# Substitutions in a minibinder against nitric oxide reductase

The target is nitric oxide reductase from Desulfobulbus sp., possibly a single domain of it.

Target sequence: MVAPSHGVVWRKEPEKIIKWYETLASYMNGPREKEVAVVWSSMYGNTEALLSPIVKGLESEGVPVHVLQVPQTHESFVLEKVWRSEGLVIGMPTYEYKMFPPMYHVLDILERSHVQGRKTLRFGSFGWSGGAQKQFDEFSTLMKLDCKGVIEYQGSPTEEDKKKAYELAKAMAKEIKG

Starting minibinder: NNADRYLKMRLAAAIIRLIYKLENGEISPKEGLEEFKKAVEELKEKGSPEIIEEFLEMFKEILKYFQ

Co-folded model of the target and the binder:
């Protein structure tokens, strides 16, 4: 009897559907939930190495954190969590002078869905040269992101990179709390 | 029920992709319904015809909001 529970409840309660839509639509211009979506990808683990300091910094202020690895997390899950969240953290390495392609795809989806105005951090590694930051800055401009900091580093992150990441994440979470 | 949760989440994302276009008049309610139909049909192997019809009726209720 799975079908009756799916169909009957929703069809008989149209005001719940309208309220649900109104809630989703309200996140377009805010205010949103005092939560942070951390959307990240890594090739060799160097970007991943900064994830723990970022998450610990955010959690130190008690802010709920959604950690979403791409492309492993379906883009619909990513969009839903980002849409509801006031904070957005984007982590990815540079690949061949440009942003790691799985993250570029996700940012394109977010931009096309009109995700705008979030408090934001970016982190990521590069090997020989950068390039991801320039593309991120383009998305940040289009999406009117309130970028609070960037942690970009060559190869593996240093202890100073980790400390900076923790402190920037903590500071951003404080601003989200209000 | 994991299948229901995934379908509802996929539905939420489909709505989110349409909110800006509908609110700003970039698409008509009719065009919005057609885009939503495509998104729901892509979930067909995960749900029954009854679930598909339920989601379409839900979206039609939302479109009445845009008189």
């Amino acid at each position: 009897m799975v079908a009756p529970s799916h169909g009957v409840v929703w069809r008989k309660e149209p005001e719940k559907i309208i309220k649900w839509y109104e809630t989703l639509a309200s996140y377009m211009n805010g205010p949103r939930e005092k939560e942070v979506a951390v959307v990240w990808s890594s090739m060799y683990g160097n970007t991943e190495a900064l994830l723990s300091p970022i998450v610990k910094g955010l959690e130190s202020e008690g802010v709920p954190v959604h950690v979403l690895q791409v492309p492993q997390t379906h883009e619909s899950f990513v969009l839903e969590k980002v849409w509801r969240s006031e904070g957005l953290v984007i982590g990815m390495p540079t690949y061949e002078y440009k942003m790691f392609p799985p993250m570029y795809h996700v940012l394109d989806i977010l931009e096309r869905s009109h995700v705008q105005g979030r408090k934001t951090l970016r982190f990521g590694s590069f090997g020989w040269s950068g390039g991801a930051q320039k593309q991120f800055d383009e998305f940040s401009t289009l999406m009117k992101l309130d970028c609070k900091g960037v942690i970009e580093y060559q190869g593996s992150p240093t202890e100073e990179d980790k400390k900076k990441a923790y402190e920037l994440a903590k500071a951003m979470a404080k601003e989200i709390k209000g | 029920n994991n299948a229901d949760r995934y379908l509802k989440m996929r539905l939420a994302a489909a709505i989110i992709r349409l909110i800006y276009k509908l609110e700003n008049g970039e698409i008509s309610p009719k065009e919005g319904l057609e885009e939503f139909k495509k998104a729901v049909e892509e979930l067909k192997e995960k749900g029954s015809p009854e679930i598909i019809e339920e989601f379409l009726e839900m979206f039609k209720e939302i479109l009445k909001y845009f008189q």

All structures and binding changes described here are computed predictions, not laboratory measurements.

## Step 1: glutamate 54 to asparagine

Glu54, in the binder's third helix, hydrogen-bonds to the backbone of the target's Gly7 and lies against Gly7 and Trp10. With asparagine here, predicted binding weakens, so the starting sequence remains the working design.

Asn54 only grazes the target's Val9 and Arg11, the binder shifts, and its Tyr6 loses contact with the target's Phe77. The shorter side chain probably cannot reach the backbone or cover Trp10.

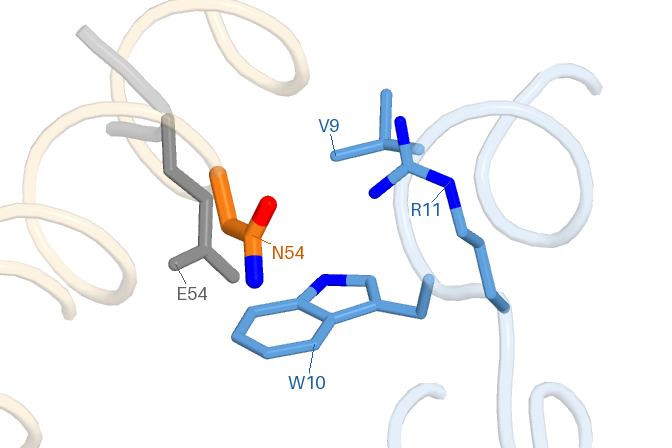
Glutamate 54 to asparagine near the target's Val9, Trp10 and Arg11, with the old binder laid onto the new pose; in close-ups the old side chain is gray, the new one orange and target residues blue. Dashes in these pictures mark polar contacts in a single prediction; the description keeps to bonds found in a majority of the models.

## Step 2: isoleucine 16 to methionine

Ile16, in the binder's first helix, nestles among the target's Leu24, Leu79, Glu80 and Trp83. With methionine, the modelled complex seems much more loosely bound, and the substitution is dropped.

No reliable pose emerges, so there are no new contacts to read. Methionine is hydrophobic too, but long and flexible, which suggests that shape matters in this pocket.

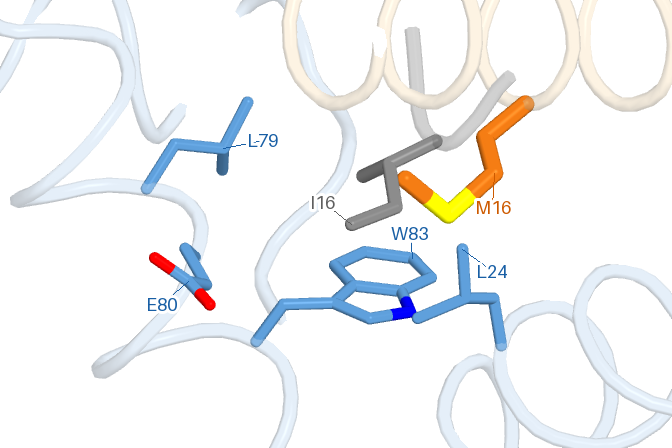
Isoleucine 16 to methionine, with the target's Leu24, Leu79, Glu80 and Trp83.

## Step 3: isoleucine 16 to tyrosine

An aromatic ring now replaces the same isoleucine between the target's Leu24 and Trp83. The variant's predicted affinity is far lower than the working design's, and Ile16 stays.

The binder cannot be placed with confidence. A pocket suited to isoleucine plausibly lacks room for the ring and its hydroxyl.

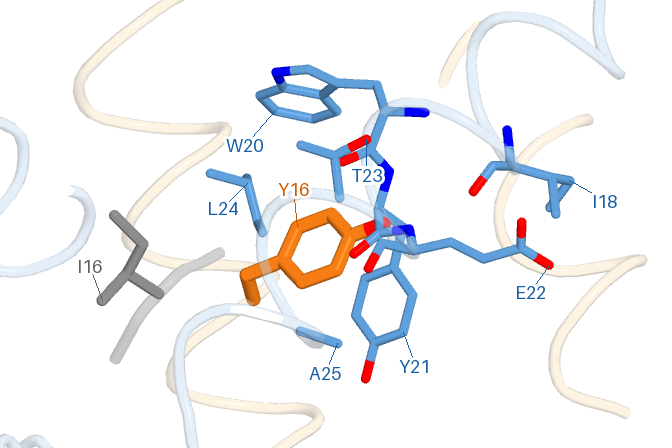
Isoleucine 16 to tyrosine, laid onto the earlier design's pose, near the target's Ile18 and Trp20 through Ala25.

## Step 4: glutamate 50 to glutamine

Glu50, early in the binder's third helix, has no consistent contact with the target. For the glutamine variant, binding is expected to deteriorate sharply, so glutamate is kept.

The pose becomes uncertain, and the contacts do not explain why. Glutamine preserves the size but removes the charge, and a negative charge near the start of a helix often stabilizes it, though that is conjecture here.

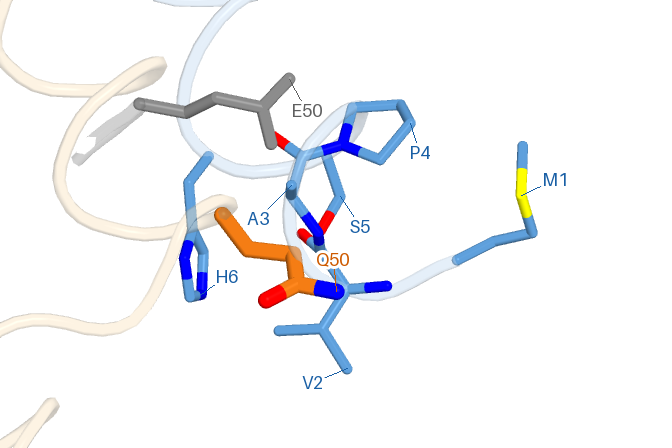
Glutamate 50 to glutamine, laid onto the earlier design's pose, near the target's Met1 through His6.

## Step 5: arginine 17 to threonine

Arg17, in the binder's first helix, forms a salt bridge with the target's Glu75 and rests on Leu79. The threonine variant is predicted to bind much more weakly than the working design and is set aside.

The binder adopts a different pose, with Thr17 against the target's Met28 and His114. Threonine has neither the reach nor the charge to pair with Glu75, a pairing that may help orient the helix.

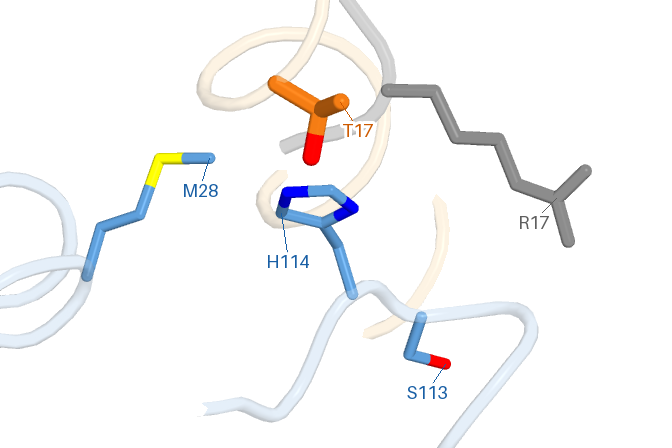
Arginine 17 to threonine, with the old binder laid onto the new pose, near the target's Met28, Ser113 and His114.

## Step 6: glutamate 54 to tyrosine

This substitution returns to the binder's Glu54, which touches the target's Trp10 and hydrogen-bonds to the Gly7 backbone. With tyrosine, predicted binding improves, and this variant becomes the working design.

Tyr54 lies against Trp10, while the binder's Met58 gives up its own contact with that tryptophan. The hydrogen bond is gone, so it is evidently dispensable. A broad aromatic face probably covers the indole better than glutamate or the short asparagine can.

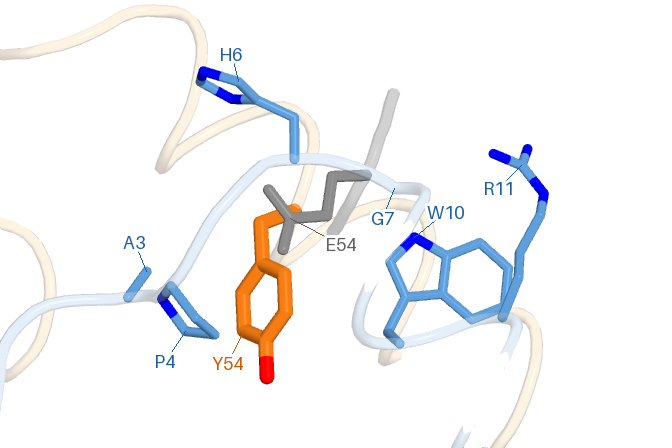
Glutamate 54 to tyrosine, with the target's Ala3, Pro4, His6, Gly7, Trp10 and Arg11.

## Step 7: phenylalanine 55 to asparagine

Phe55, next along the binder's third helix, just brushes the target's Trp20. With asparagine, the modelled complex seems more loosely bound, so Phe55 is retained.

Asn55 makes no lasting target contact, and the binder sits in a different pose. So faint a contact hardly accounts for this; the ring may also support the binder's own helical packing, as a small polar side chain could not.

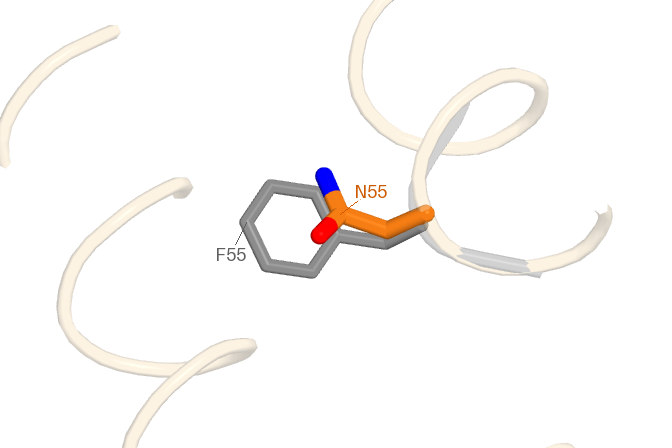
Phenylalanine 55 to asparagine, with the old binder laid onto the new pose and no target residue close enough to be drawn.

## Step 8: isoleucine 19 to tryptophan

Ile19, in the binder's first helix, fits against the target's Tyr21, Leu24, Ala25 and Trp83. The tryptophan variant's computed affinity is far below the working design's, and it goes no further.

There is no trustworthy pose. The site appears closely fitted to isoleucine, and an indole is probably too bulky for it.

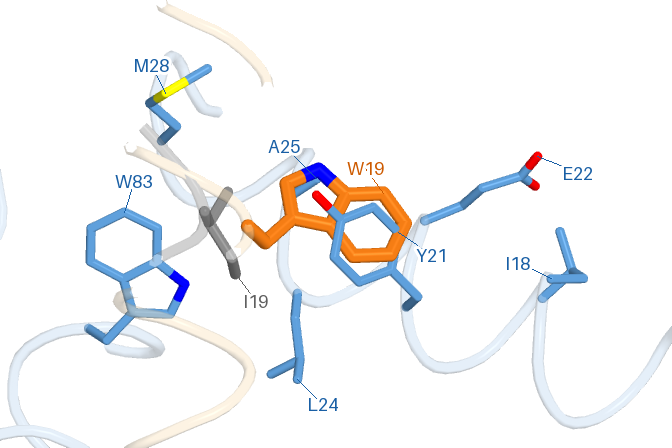
Isoleucine 19 to tryptophan, laid onto the earlier design's pose, among target residues including Tyr21, Leu24, Ala25 and Trp83.

## Step 9: isoleucine 62 to leucine

Ile62, late in the binder's third helix, leans on the target's Tyr21. For the leucine variant, predicted binding persists essentially unchanged, and the working design keeps isoleucine.

Leu62 also meets Tyr21, and the binder's Ile15 picks up a contact with the target's Leu24, without evident benefit. This position seems to accept a similar hydrophobic volume with different branching.

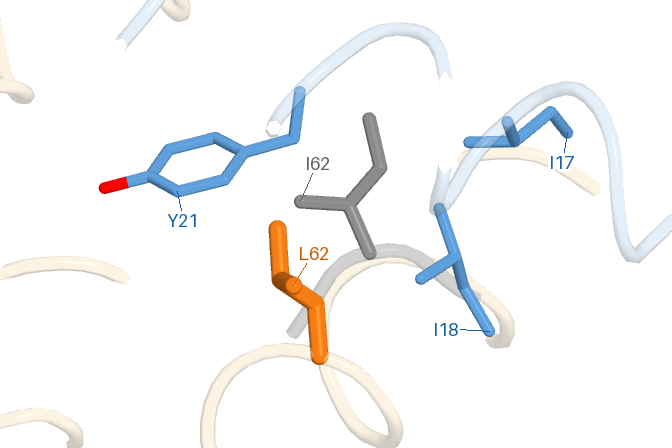
Isoleucine 62 to leucine, with the target's Ile17, Ile18 and Tyr21.

## Step 10: glutamate 57 to methionine

Glu57, one helical turn beyond the binder's Tyr54, has no consistent contact with the target. The methionine variant is predicted to bind more strongly and becomes the working design, carrying both Tyr54 and Met57.

Met57 reaches the target's Trp10, and the binder's Ile62 gains a contact with Trp20. Methionine's flexible, sulfur-containing side chain sits well on aromatic rings, so it probably extends the nonpolar cover that Tyr54 gives Trp10.

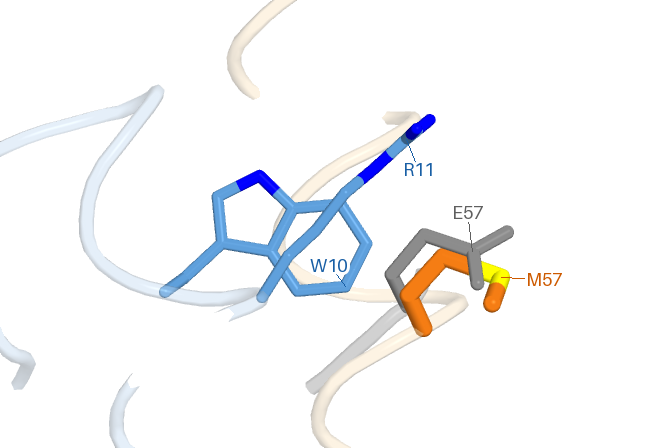
Glutamate 57 to methionine, with the target's Trp10 and Arg11.

## Step 11: glutamate 23 to leucine

Glu23, toward the end of the binder's first helix, hydrogen-bonds to the target's Tyr21 and touches Met28. With leucine, predicted binding weakens greatly, so Glu23 stays.

No dependable pose is found. Leucine might suit Met28, but it cannot accept a hydrogen bond, and leaving the tyrosine without its polar partner is a likely cost.

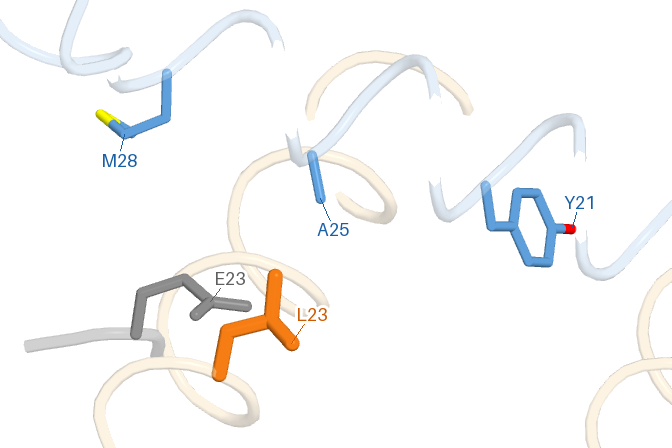
Glutamate 23 to leucine, with the target's Tyr21, Ala25 and Met28.

## Step 12: isoleucine 16 to valine

Valine trims one carbon from the binder's Ile16, where it meets the target's Leu24, Leu79, Glu80 and Trp83. With this substitution, the modelled complex seems far more loosely bound, and the working design is unchanged.

The binder's placement is unresolved. Valine keeps the branching but may underfill the pocket. Taken with methionine and tyrosine, this points to a need for both the right volume and the right shape.

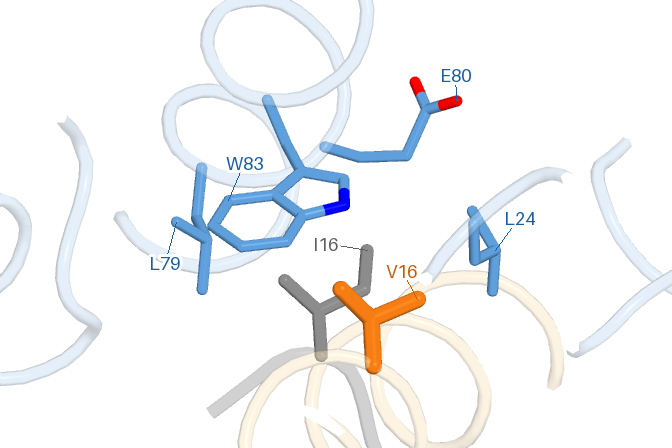
Isoleucine 16 to valine, laid onto the earlier design's pose, with the target's Leu24, Leu79, Glu80 and Trp83.

## Step 13: methionine 58 to glutamine

Met58, in the binder's third helix, lies against the target's Ile17 and Trp20. The glutamine variant's predicted affinity is much lower than the working design's, so methionine remains.

The prediction settles on no credible pose. Glutamine is similar in length, but its amide would presumably have to shed water against a nonpolar surface with little in return.

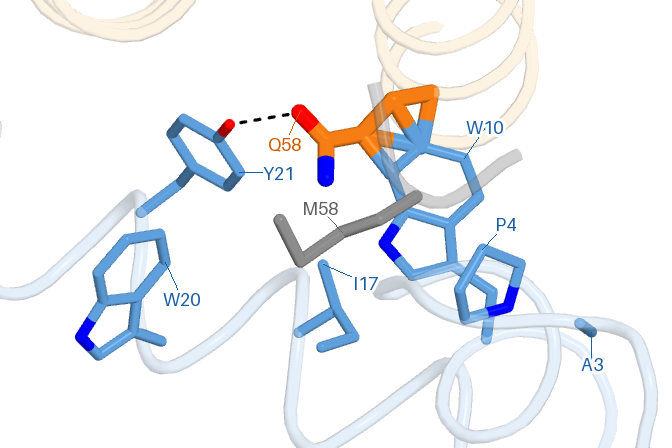
Methionine 58 to glutamine, with the target's Ala3, Pro4, Trp10, Ile17, Trp20 and Tyr21.

## Step 14: glutamate 50 to threonine

The binder's Glu50, still without a steady partner on the target, is exchanged for a short, branched residue. For this variant, binding is expected to deteriorate severely, and Glu50 is kept.

Thr50 makes no regular contact either, yet the binder takes a different pose. Contacts again offer no explanation. Both replacements remove the negative charge, consistent with an indirect role in helix stability or electrostatics.

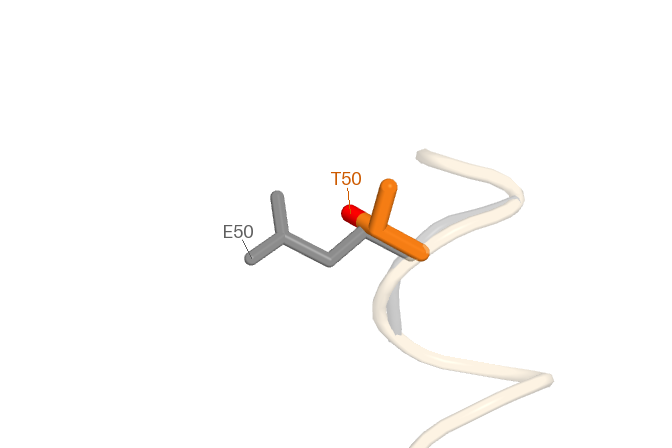
Glutamate 50 to threonine, with the old binder laid onto the new pose and no target residue close enough to be drawn.

## Step 15: isoleucine 19 to leucine

Leucine moves the branch point of the binder's Ile19, which contacts the target's Tyr21, Leu24, Ala25 and Trp83. This binder is predicted to bind far more weakly than the working design and is discarded.

It has no well-defined pose. Since leucine and isoleucine are isomers, excess bulk cannot be the whole story at position 19. Unlike position 62, it seems to require isoleucine's particular shape.

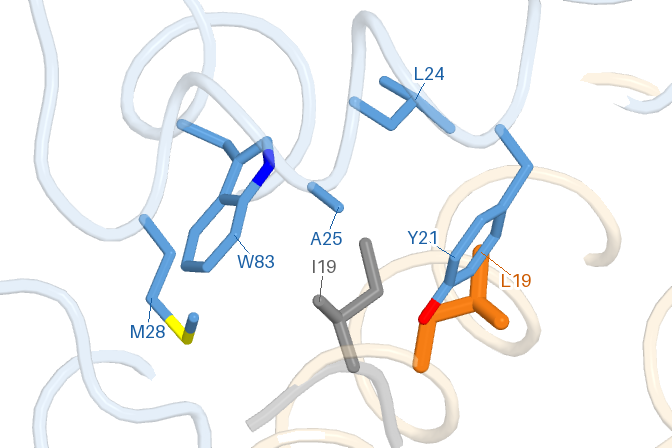
Isoleucine 19 to leucine, laid onto the earlier design's pose, with the target's Tyr21, Leu24, Ala25, Met28 and Trp83.

## Step 16: isoleucine 16 to asparagine

A small polar residue takes the place of the binder's Ile16 among the target's Leu24, Leu79, Glu80 and Trp83. With asparagine, predicted binding weakens drastically, and isoleucine is retained.

No convincing pose appears. Asparagine probably both underfills the largely hydrophobic pocket and buries an amide in it, in keeping with the close fit the other substitutions here suggest.

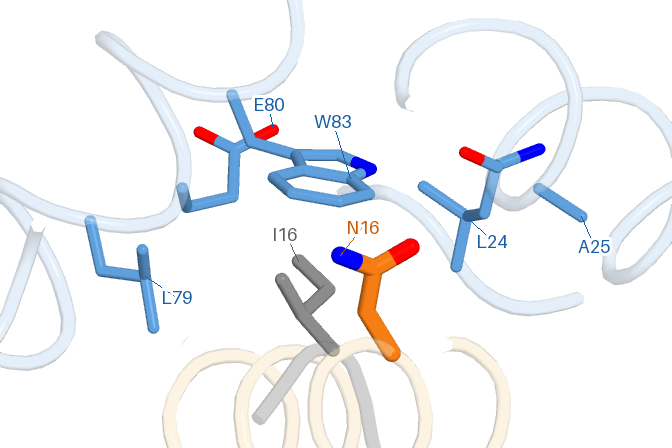
Isoleucine 16 to asparagine, laid onto the earlier design's pose, with the target's Leu24, Ala25, Leu79, Glu80 and Trp83.

## Step 17: tyrosine 54 to glutamate

The binder's Tyr54 now rests on the target's Pro4 and Trp10, and this substitution restores the original glutamate while keeping Met57. The modelled complex seems much more loosely bound, so Tyr54 stays.

Glu54 touches the target's Gly7 and forms a salt bridge with Arg11, but the pose shifts. The binder's Ile15, Ile16 and Ile19 lose contact with the target's Trp20, Glu80 and Trp83, respectively. The salt bridge apparently cannot compensate, and Met57 does not stand in for the aromatic ring.

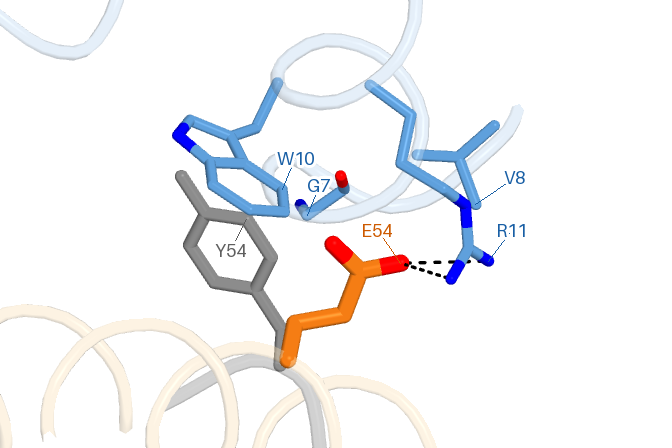
Tyrosine 54 to glutamate, with the old binder laid onto the new pose, near the target's Gly7, Val8, Trp10 and Arg11.

## The resulting design

The best design overall comes from step 10 and carries glutamate 54 to tyrosine and glutamate 57 to methionine. It is predicted to bind more strongly than the starting minibinder, with a confidently modelled interface.

Final sequence: NNADRYLKMRLAAAIIRLIYKLENGEISPKEGLEEFKKAVEELKEKGSPEIIEYFLMMFKEILKYFQ

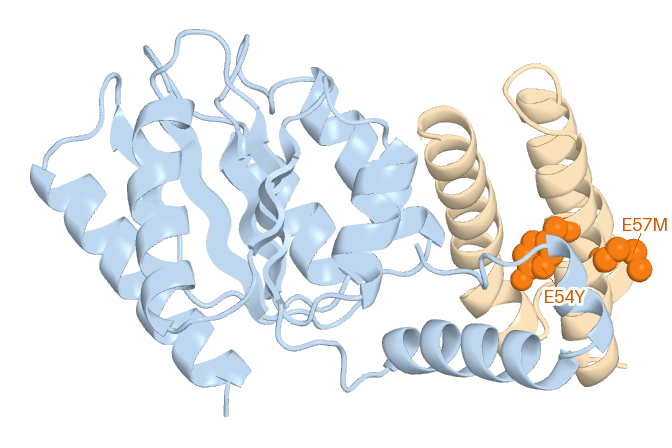
The whole final complex, with the target pale blue, the binder pale orange and the side chains that differ from the start as orange spheres.

## What this target wants from a binder

The predictions favor a closely fitted hydrophobic center on the binder's first helix, with isoleucine at positions 16 and 19 against the target's Leu24, Trp83 and their neighbors. They also favor polar partners beside it: the binder's Arg17 for the target's Glu75, and its Glu23 for the target's Tyr21. The binder's Tyr6, Met9, Arg10, Ile15, Tyr20, Tyr65 and Phe66 extend the modelled interface but were not varied.

On the third helix, the predictions favor nonpolar cover for the target's aromatic residues: an aromatic ring at 54 and methionine at 57 over Trp10, methionine at 58 against Ile17 and Trp20, and isoleucine or leucine at 62 against Tyr21.

They argue against even conservative substitutions at binder positions 16 and 19, against removing the salt bridge at 17 or the hydrogen bond at 23, and against polar amides at 54, 55 or 58. They also favor keeping Glu50, although it has no steady contact with the target.